Scientist: This site on a plasmid stabilization system protein is mostly strands and loops, with acidic, amide and aromatic side chains close together. A binder has to cover the nonpolar patches while giving the polar groups partners in place of water.

The target is: MTWLVNFSAQAEKFLKQQRIPKDIIYRLIQKALMKFRGERININLKKLGGVWEGFYRIRKGKVRIMAEFNFDNASVYIEVIDWRGNAYKS

The starting minibinder is: DEELKKYLKEMLKEGQEFVKKNYKGYKLSNEELLKIFAKALEKNPKAFREIYEGLKSKDPKKRIKGLRKGLRILRNALVKYFRELKAKQ

Modelled complex:
Amino acid sequence: MTWLVNFSAQAEKFLKQQRIPKDIIYRLIQKALMKFRGERININLKKLGGVWEGFYRIRKGKVRIMAEFNFDNASVYIEVIDWRGNAYKS
Amino acid sequence: DEELKKYLKEMLKEGQEFVKKNYKGYKLSNEELLKIFAKALEKNPKAFREIYEGLKSKDPKKRIKGLRKGLRILRNALVKYFRELKAKQ
């Protein structure tokens, strides 16, 4: 089953404004999927809780991604993409 | 009530954007989106109650969690809907 990768409006706007190609995001998602399958992958991936239950955080460089993986129907929803250190933004 | 109407409008808007981005050439009315969502909730009455009670909560964290759960169910139902639709083509 082919995995669908989907972006929120915020995520789309961030990628466009920062001129980040979606290919970078697709490669990170591919790495996360490989790690979920048990492969040894160097990726900064953390399961989240609380209001983010069901989501994972992926970090690469200065970028943070908050994504939900649905293994039953092979889809990923990217809710947030933004800069690391968002404590000064909250 | 007005808060539930607000969250329903946001959920439908997000559903329309989801379809637009991921299923080019297809368009669903709000009525069709509601039917898909309602069908998914019929299979999971606990989820319906959790979404409703979350959205009605005075706690903003519980409202966000309710909205996210509703959107998660809608997105998953839409993925299933379009995979079945495309399998018939």

How do they meet?

Colleague: Every structure and outcome here is a computed prediction, untested by experiment. Binder helix 1 brings F18 and N22 to target N6, and K21 to target E12. Along binder helix 4, R68 meets target V51 and W52, R72 and R75 pair with target E68, and N76, V79 and R83 gather around target N73.

Scientist: What does N76→W on binder helix 4 do?

Colleague: Predicted affinity is lower. The asparagine hydrogen-bonds to target N70, and its backbone to target N73. With tryptophan there is no reliable pose, so I can only infer that the lost amide or the added bulk is costly in these surroundings.

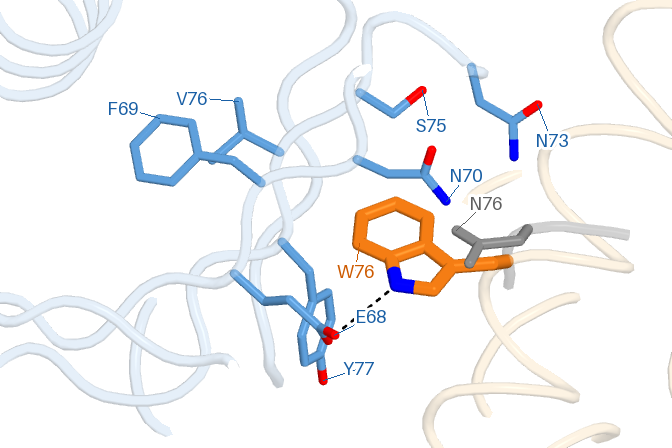
Binder mutation N76→W, with the old side chain in gray, the new one in orange and target residues including N70, N73 and Y77 in blue. These views use one predicted model apiece and draw its polar contacts as dashes; some don't hold up in repeat predictions, and the text doesn't count them.

Scientist: And K65→L with V79→S, both on helix 4?

Colleague: The pair is computed to be unfavorable. K65 only grazes target G50 and E53, while V79 rests against target N73. Serine offers less nonpolar surface and leucine removes a charge, but the variant's placement is uncertain and neither mutation can be blamed separately.

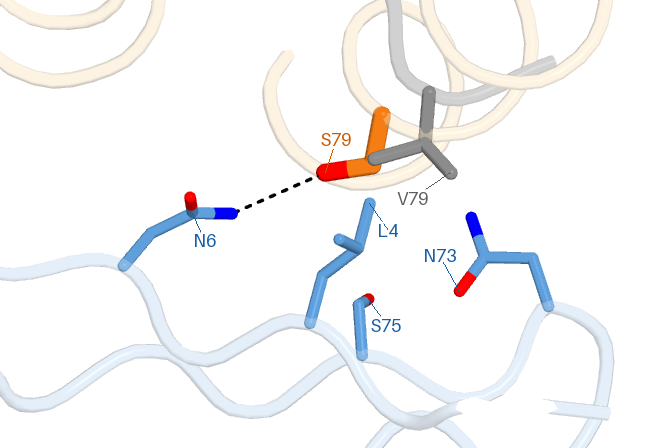
Binder mutation V79→S beside target L4, N6, N73 and S75.

Scientist: What about R75→M, in the middle of that helix?

Colleague: It underperforms in silico. R75 forms a salt bridge with target E68 and lies against target Y77. No dependable complex emerges, but methionine could at best mimic the arginine's hydrocarbon stem, which suggests that the charge matters.

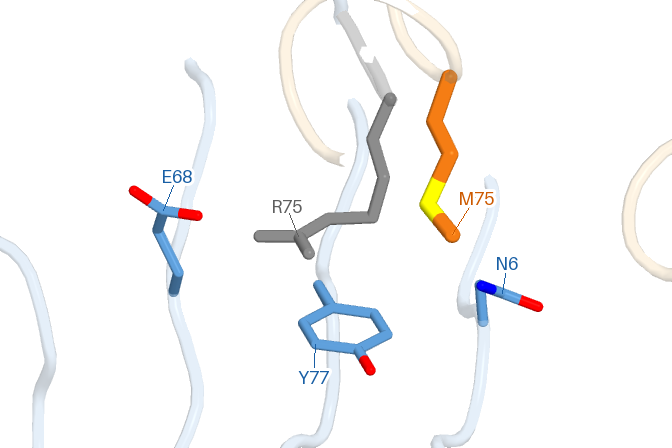
Binder mutation R75→M with target N6, E68 and Y77.

Scientist: Over on helix 1, how does F18→G fare?

Colleague: Predicted affinity is about the same, so the starting design remains the current lead. Glycine gives up the ring's contact with target N6, and binder N22 loses its hydrogen bond to that residue, while binder V79 gains contact with target L4. Either the changes offset each other or the ring contributes little here.

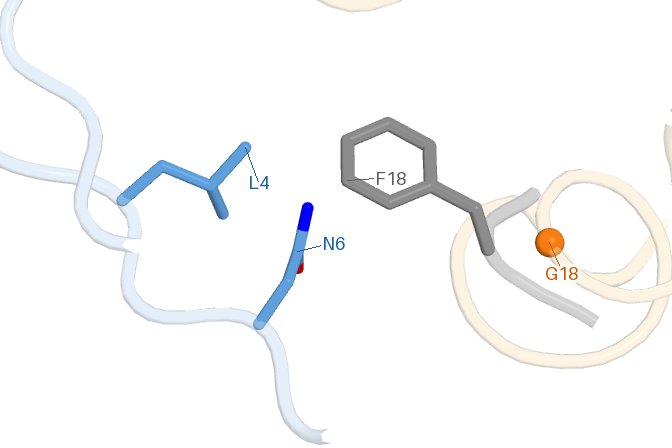
Binder mutation F18→G near target L4 and N6.

Scientist: Suppose a charge on helix 4 is reversed, with R68→E.

Colleague: That is computed to be unfavorable. R68 donates a hydrogen bond to the backbone of target V51 and leans on target W52. Glutamate cannot donate that bond and may be repelled by nearby target E79, though there is no trustworthy pose to confirm it.

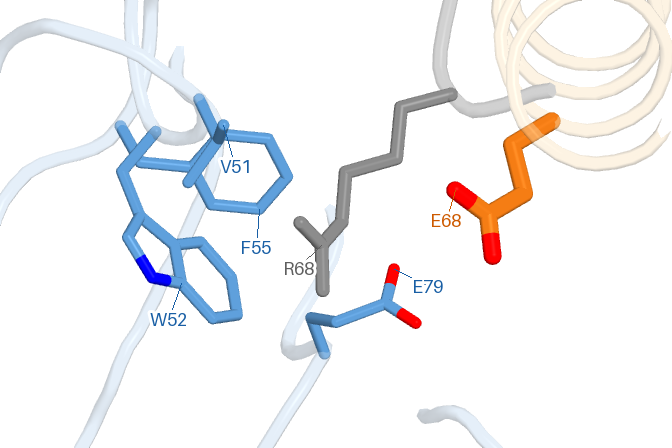
Binder mutation R68→E with target V51, W52, F55 and E79.

Scientist: What happens with I73→V, also on helix 4?

Colleague: Predicted affinity is higher, and this variant becomes the current lead. Neither side chain makes a lasting contact with the target. Elsewhere, binder I64 gains contact with target V51 and binder R83 with target L4, while binder N22 loses its hydrogen bond to target N6. The smaller residue may let the helix settle differently, but its own contacts don't explain the gain.

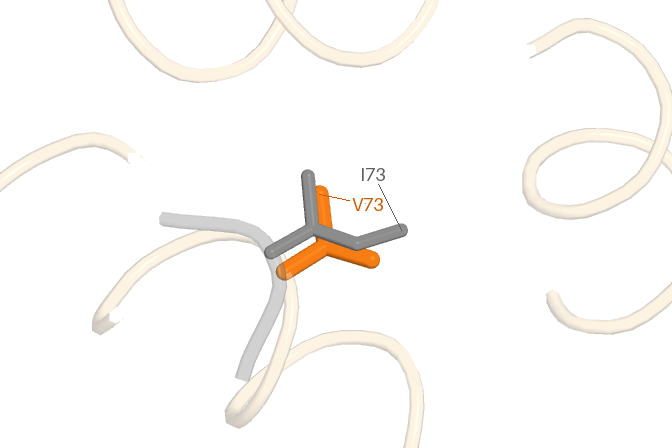
Binder mutation I73→V, with no target residue close enough to be drawn.

Scientist: With V73 in place, what of Y23→K, in the loop after helix 1, together with N76→W?

Colleague: Predicted affinity is far lower. Y23 only brushes target L4 and N6, whereas N76 hydrogen-bonds to target N70 and N73. The variant has no convincing placement, and this pairing cannot separate the two effects.

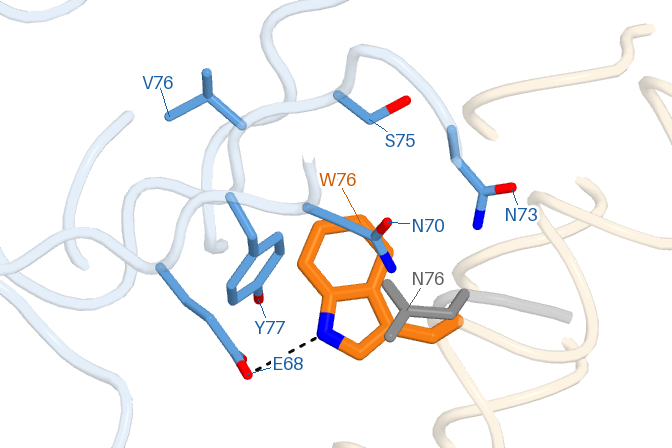
Binder mutation N76→W in the double variant, with target residues including E68, N70 and Y77.

Scientist: And N76→W alone on the current lead?

Colleague: It too underperforms by a wide margin in silico, without a reliable pose. The amide that bonds to target N70 is gone, and the indole may lack room among its present neighbors. The loop mutation is not needed for a large loss.

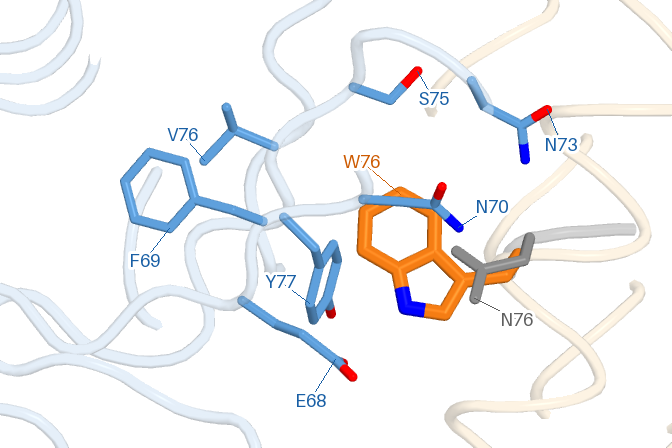
Binder mutation N76→W alone, with target residues including F69, N70 and N73.

Scientist: What does R83→Q do, toward the end of helix 4?

Colleague: It lowers predicted affinity. R83 touches target M1 and L4 and hydrogen-bonds to the backbone of target T2, N73 and A74. The new arrangement is unresolved, but a shorter, neutral glutamine probably cannot span those carbonyls as arginine does.

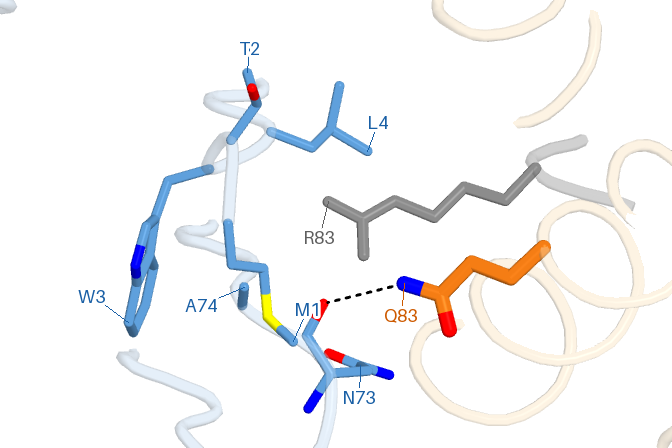
Binder mutation R83→Q with target residues including T2, L4, N73 and A74.

Scientist: How about Y23→F in the loop?

Colleague: The mutation is computed to be unfavorable. It removes only a hydroxyl, yet the complex can no longer be modelled with confidence. Tyrosine's faint contacts with target L4 and N6 don't account for that.

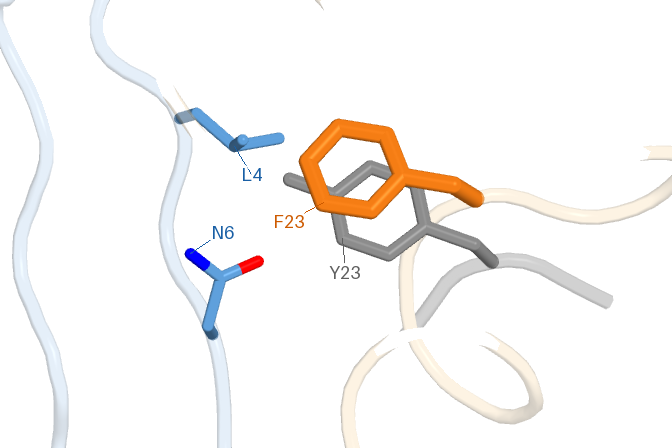
Binder mutation Y23→F near target L4 and N6.

Scientist: And R75→M, now alongside V73?

Colleague: Predicted affinity is much lower. The arginine still pairs with target E68 and rests on target Y77 in the current lead, while the methionine variant finds no clear pose. Losing the salt bridge is again a plausible cause.

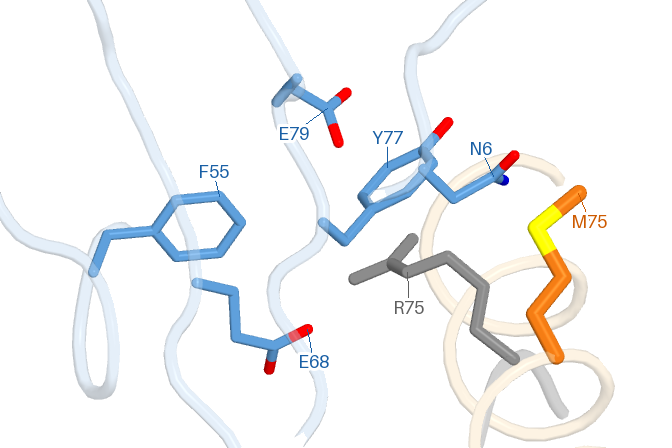
Binder mutation R75→M with target residues including E68, Y77 and E79.

Scientist: One helical turn away, what does R72→S do?

Colleague: It greatly outperforms the current lead in silico and takes its place. R72 presses against target E68 and forms a salt bridge, whereas serine hydrogen-bonds to the same residue. Since binder R75 already supplies a countercharge, a small hydroxyl may satisfy the carboxylate with less crowding and less repulsion between arginines.

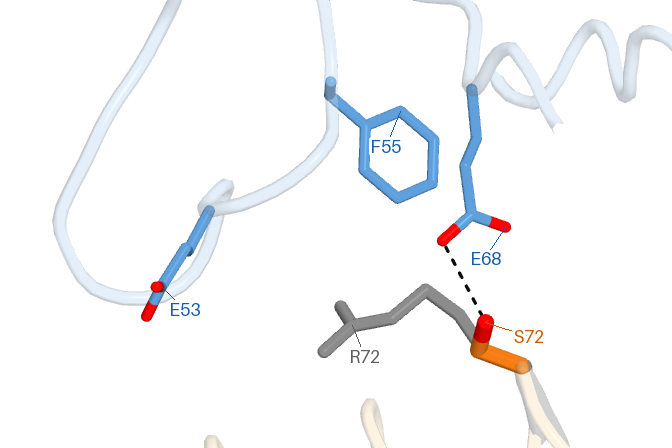
Binder mutation R72→S with target E53, F55 and E68.

Scientist: Keeping S72, what about K65→A with R75→M?

Colleague: Together they are computed to be strongly unfavorable. In the current lead, K65 forms a salt bridge with target E53, and R75 with target E68. Both charges disappear, along with any dependable pose. The loss fits the earlier R75→M results, but the share due to K65→A is unknown.

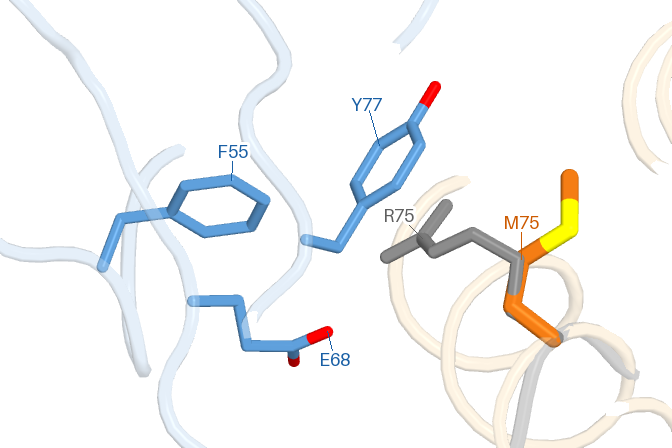
Binder mutation R75→M, with the variant laid onto the earlier design's pose beside target F55, E68 and Y77.

Scientist: What comes of K21→V on helix 1 combined with N76→W?

Colleague: Predicted affinity is far higher, and both mutations enter the current lead. K21 touches target A9, while valine covers A9 and E12. W76 trades the asparagine's hydrogen bonds for broad packing across target E68, F69, N70, S75, V76 and Y77. Binder K24 gains a salt bridge with target E12 and binder R83 a hydrogen bond to target N73, though binder V79 leaves target S75.

Scientist: Why would tryptophan fit now?

Colleague: Position 72 lies a turn away, so replacing its arginine with serine may have made room. That is an inference, and because V21 arrives at the same time, neither mutation can claim the gain alone.

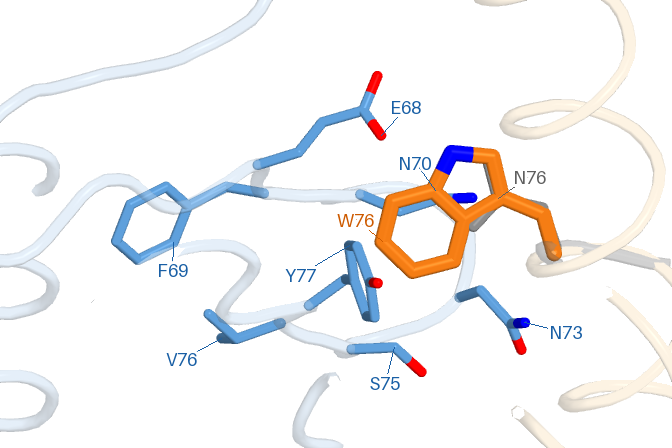
Binder mutation N76→W with target E68, F69, N70, N73, S75, V76 and Y77.

Scientist: How does N22→H on helix 1 fare with R83→K?

Colleague: The variant underperforms badly in silico. Histidine keeps the hydrogen bond to the backbone of target F7 but loses the one N22 makes to target N6 in the current lead. Lysine holds the backbone of target N73 but releases its side chain and target L4. Binder W76 gains hydrogen bonds to target E68 and N73, yet binder E17 and V21 lose target A9, and binder F18 loses target N6. Both ends of the interface seem to loosen, and either mutation could be responsible.

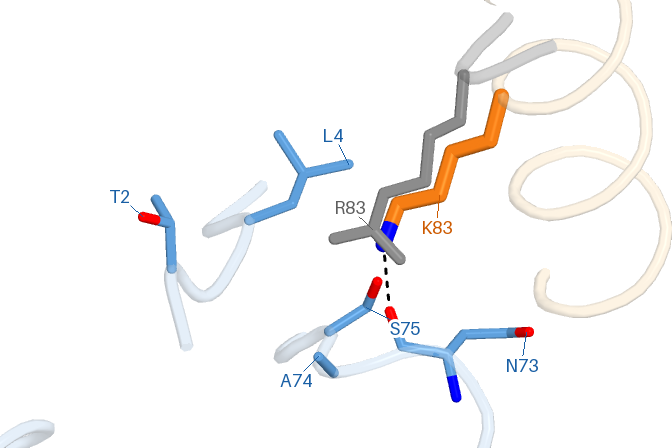
Binder mutation R83→K with target residues including T2, L4 and N73.

Scientist: What about K80→T on helix 4?

Colleague: Predicted affinity is essentially unchanged, and the current lead keeps K80. Either residue only skims target N73, which suggests a peripheral position. Binder R83 loses its hydrogen bond to that asparagine's side chain at no evident cost.

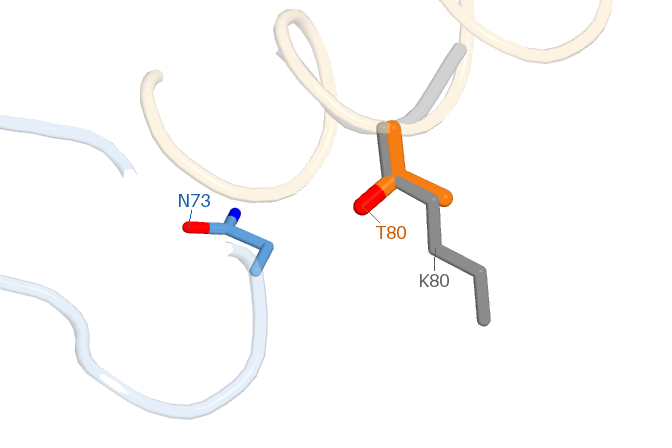
Binder mutation K80→T beside target N73.

Scientist: And V21→K together with K80→T?

Colleague: That combination is computed to be highly unfavorable. Lysine retains target A9 but loses valine's contact with target E12, while T80 still only skims target N73. Binder E17 loses target A9, binder K24 loses its salt bridge to target E12, and the same R83 hydrogen bond goes. Since K80→T alone is neutral, the reversion is the likely cause. Compact valine may let helix 1 and its loop sit closer to the target.

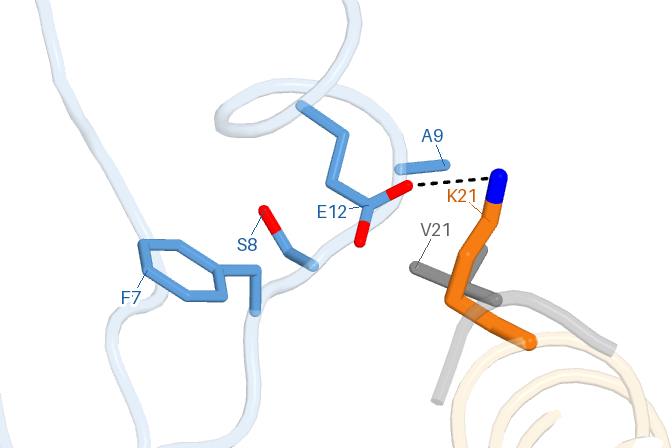
Binder mutation V21→K with target F7, S8, A9 and E12.

Scientist: What does Y23→R do in the loop?

Colleague: It comes out level in silico, so Y23 stays. Tyrosine grazes target N6, and arginine grazes target L4 and N6. Binder V21 gains target F7, while binder W76 loses target F69, and binder N22 and R83 lose hydrogen bonds to target N6 and N73, respectively. These contacts don't explain why arginine is tolerated when phenylalanine, in an earlier background, is not.

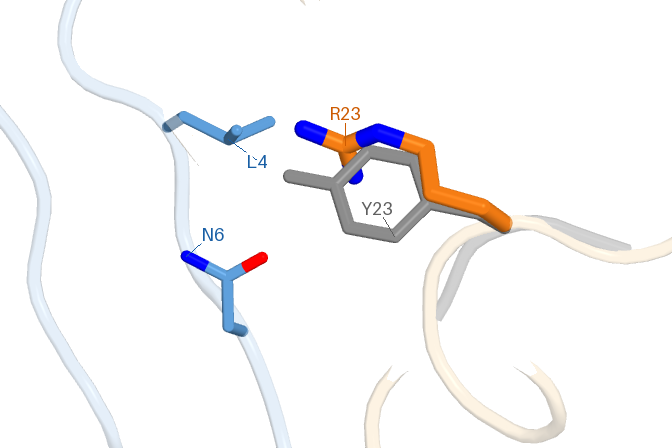
Binder mutation Y23→R near target L4 and N6.

Scientist: And R68→W on helix 4?

Colleague: Predicted affinity is far lower. Tryptophan lies against target W52, F55 and E79, but gives up arginine's hydrogen bond to the backbone of target V51 and its salt bridge with target E79. Binder W76 also loses target F69, and binder R83 a hydrogen bond to target N73. Taken with R68→E, this suggests that the position needs a positively charged donor, which aromatic packing cannot replace.

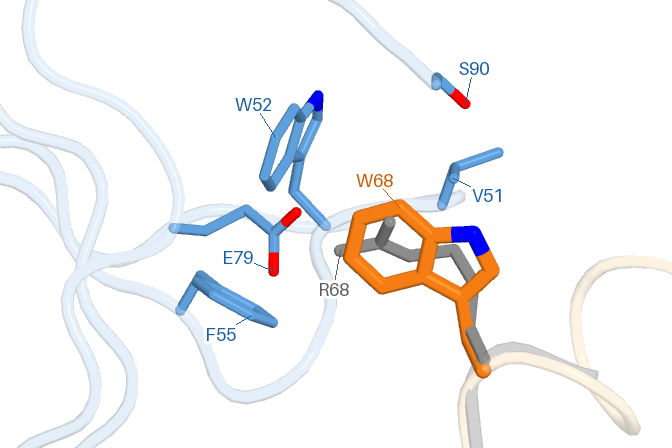
Binder mutation R68→W with target residues including V51, W52, F55 and E79.

Scientist: Which design is best overall?

Colleague: The one carrying K21→V, R72→S, I73→V and N76→W. Its predicted affinity is far higher than the starting design's, and its interface is modelled with confidence.

Its sequence is: DEELKKYLKEMLKEGQEFVKVNYKGYKLSNEELLKIFAKALEKNPKAFREIYEGLKSKDPKKRIKGLRKGLSVLRWALVKYFRELKAKQ

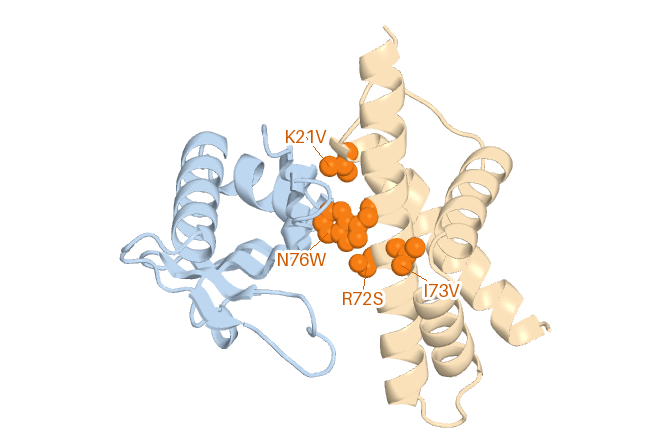
The whole final complex, with the target in pale blue, the binder in pale orange and side chains that differ from the start as orange spheres.

Scientist: So what does this target want from a binder?

Colleague: The predictions favor arginines at particular points on helix 4: binder R68 for target E79 and the V51 backbone, binder R75 for target E68 and Y77, and binder R83 for target L4 and N73. More positive charge is not always better, since a small polar serine is preferred at binder position 72. With S72 and V21 present, they favor a design that spreads W76 across the target's strands. V73 helps too, apparently indirectly.

On helix 1, they favor compact, nonpolar V21 against target A9 and E12, and the best design keeps N22 for hydrogen bonds to target N6 and the F7 backbone. Binder positions 18 and 80 each tolerate the substitution tried, while position 23 gives mixed results. The predictions argue against replacing the arginines at 68, 75 and 83, restoring lysine at 21, or introducing tryptophan at 76 while R72 and K21 remain.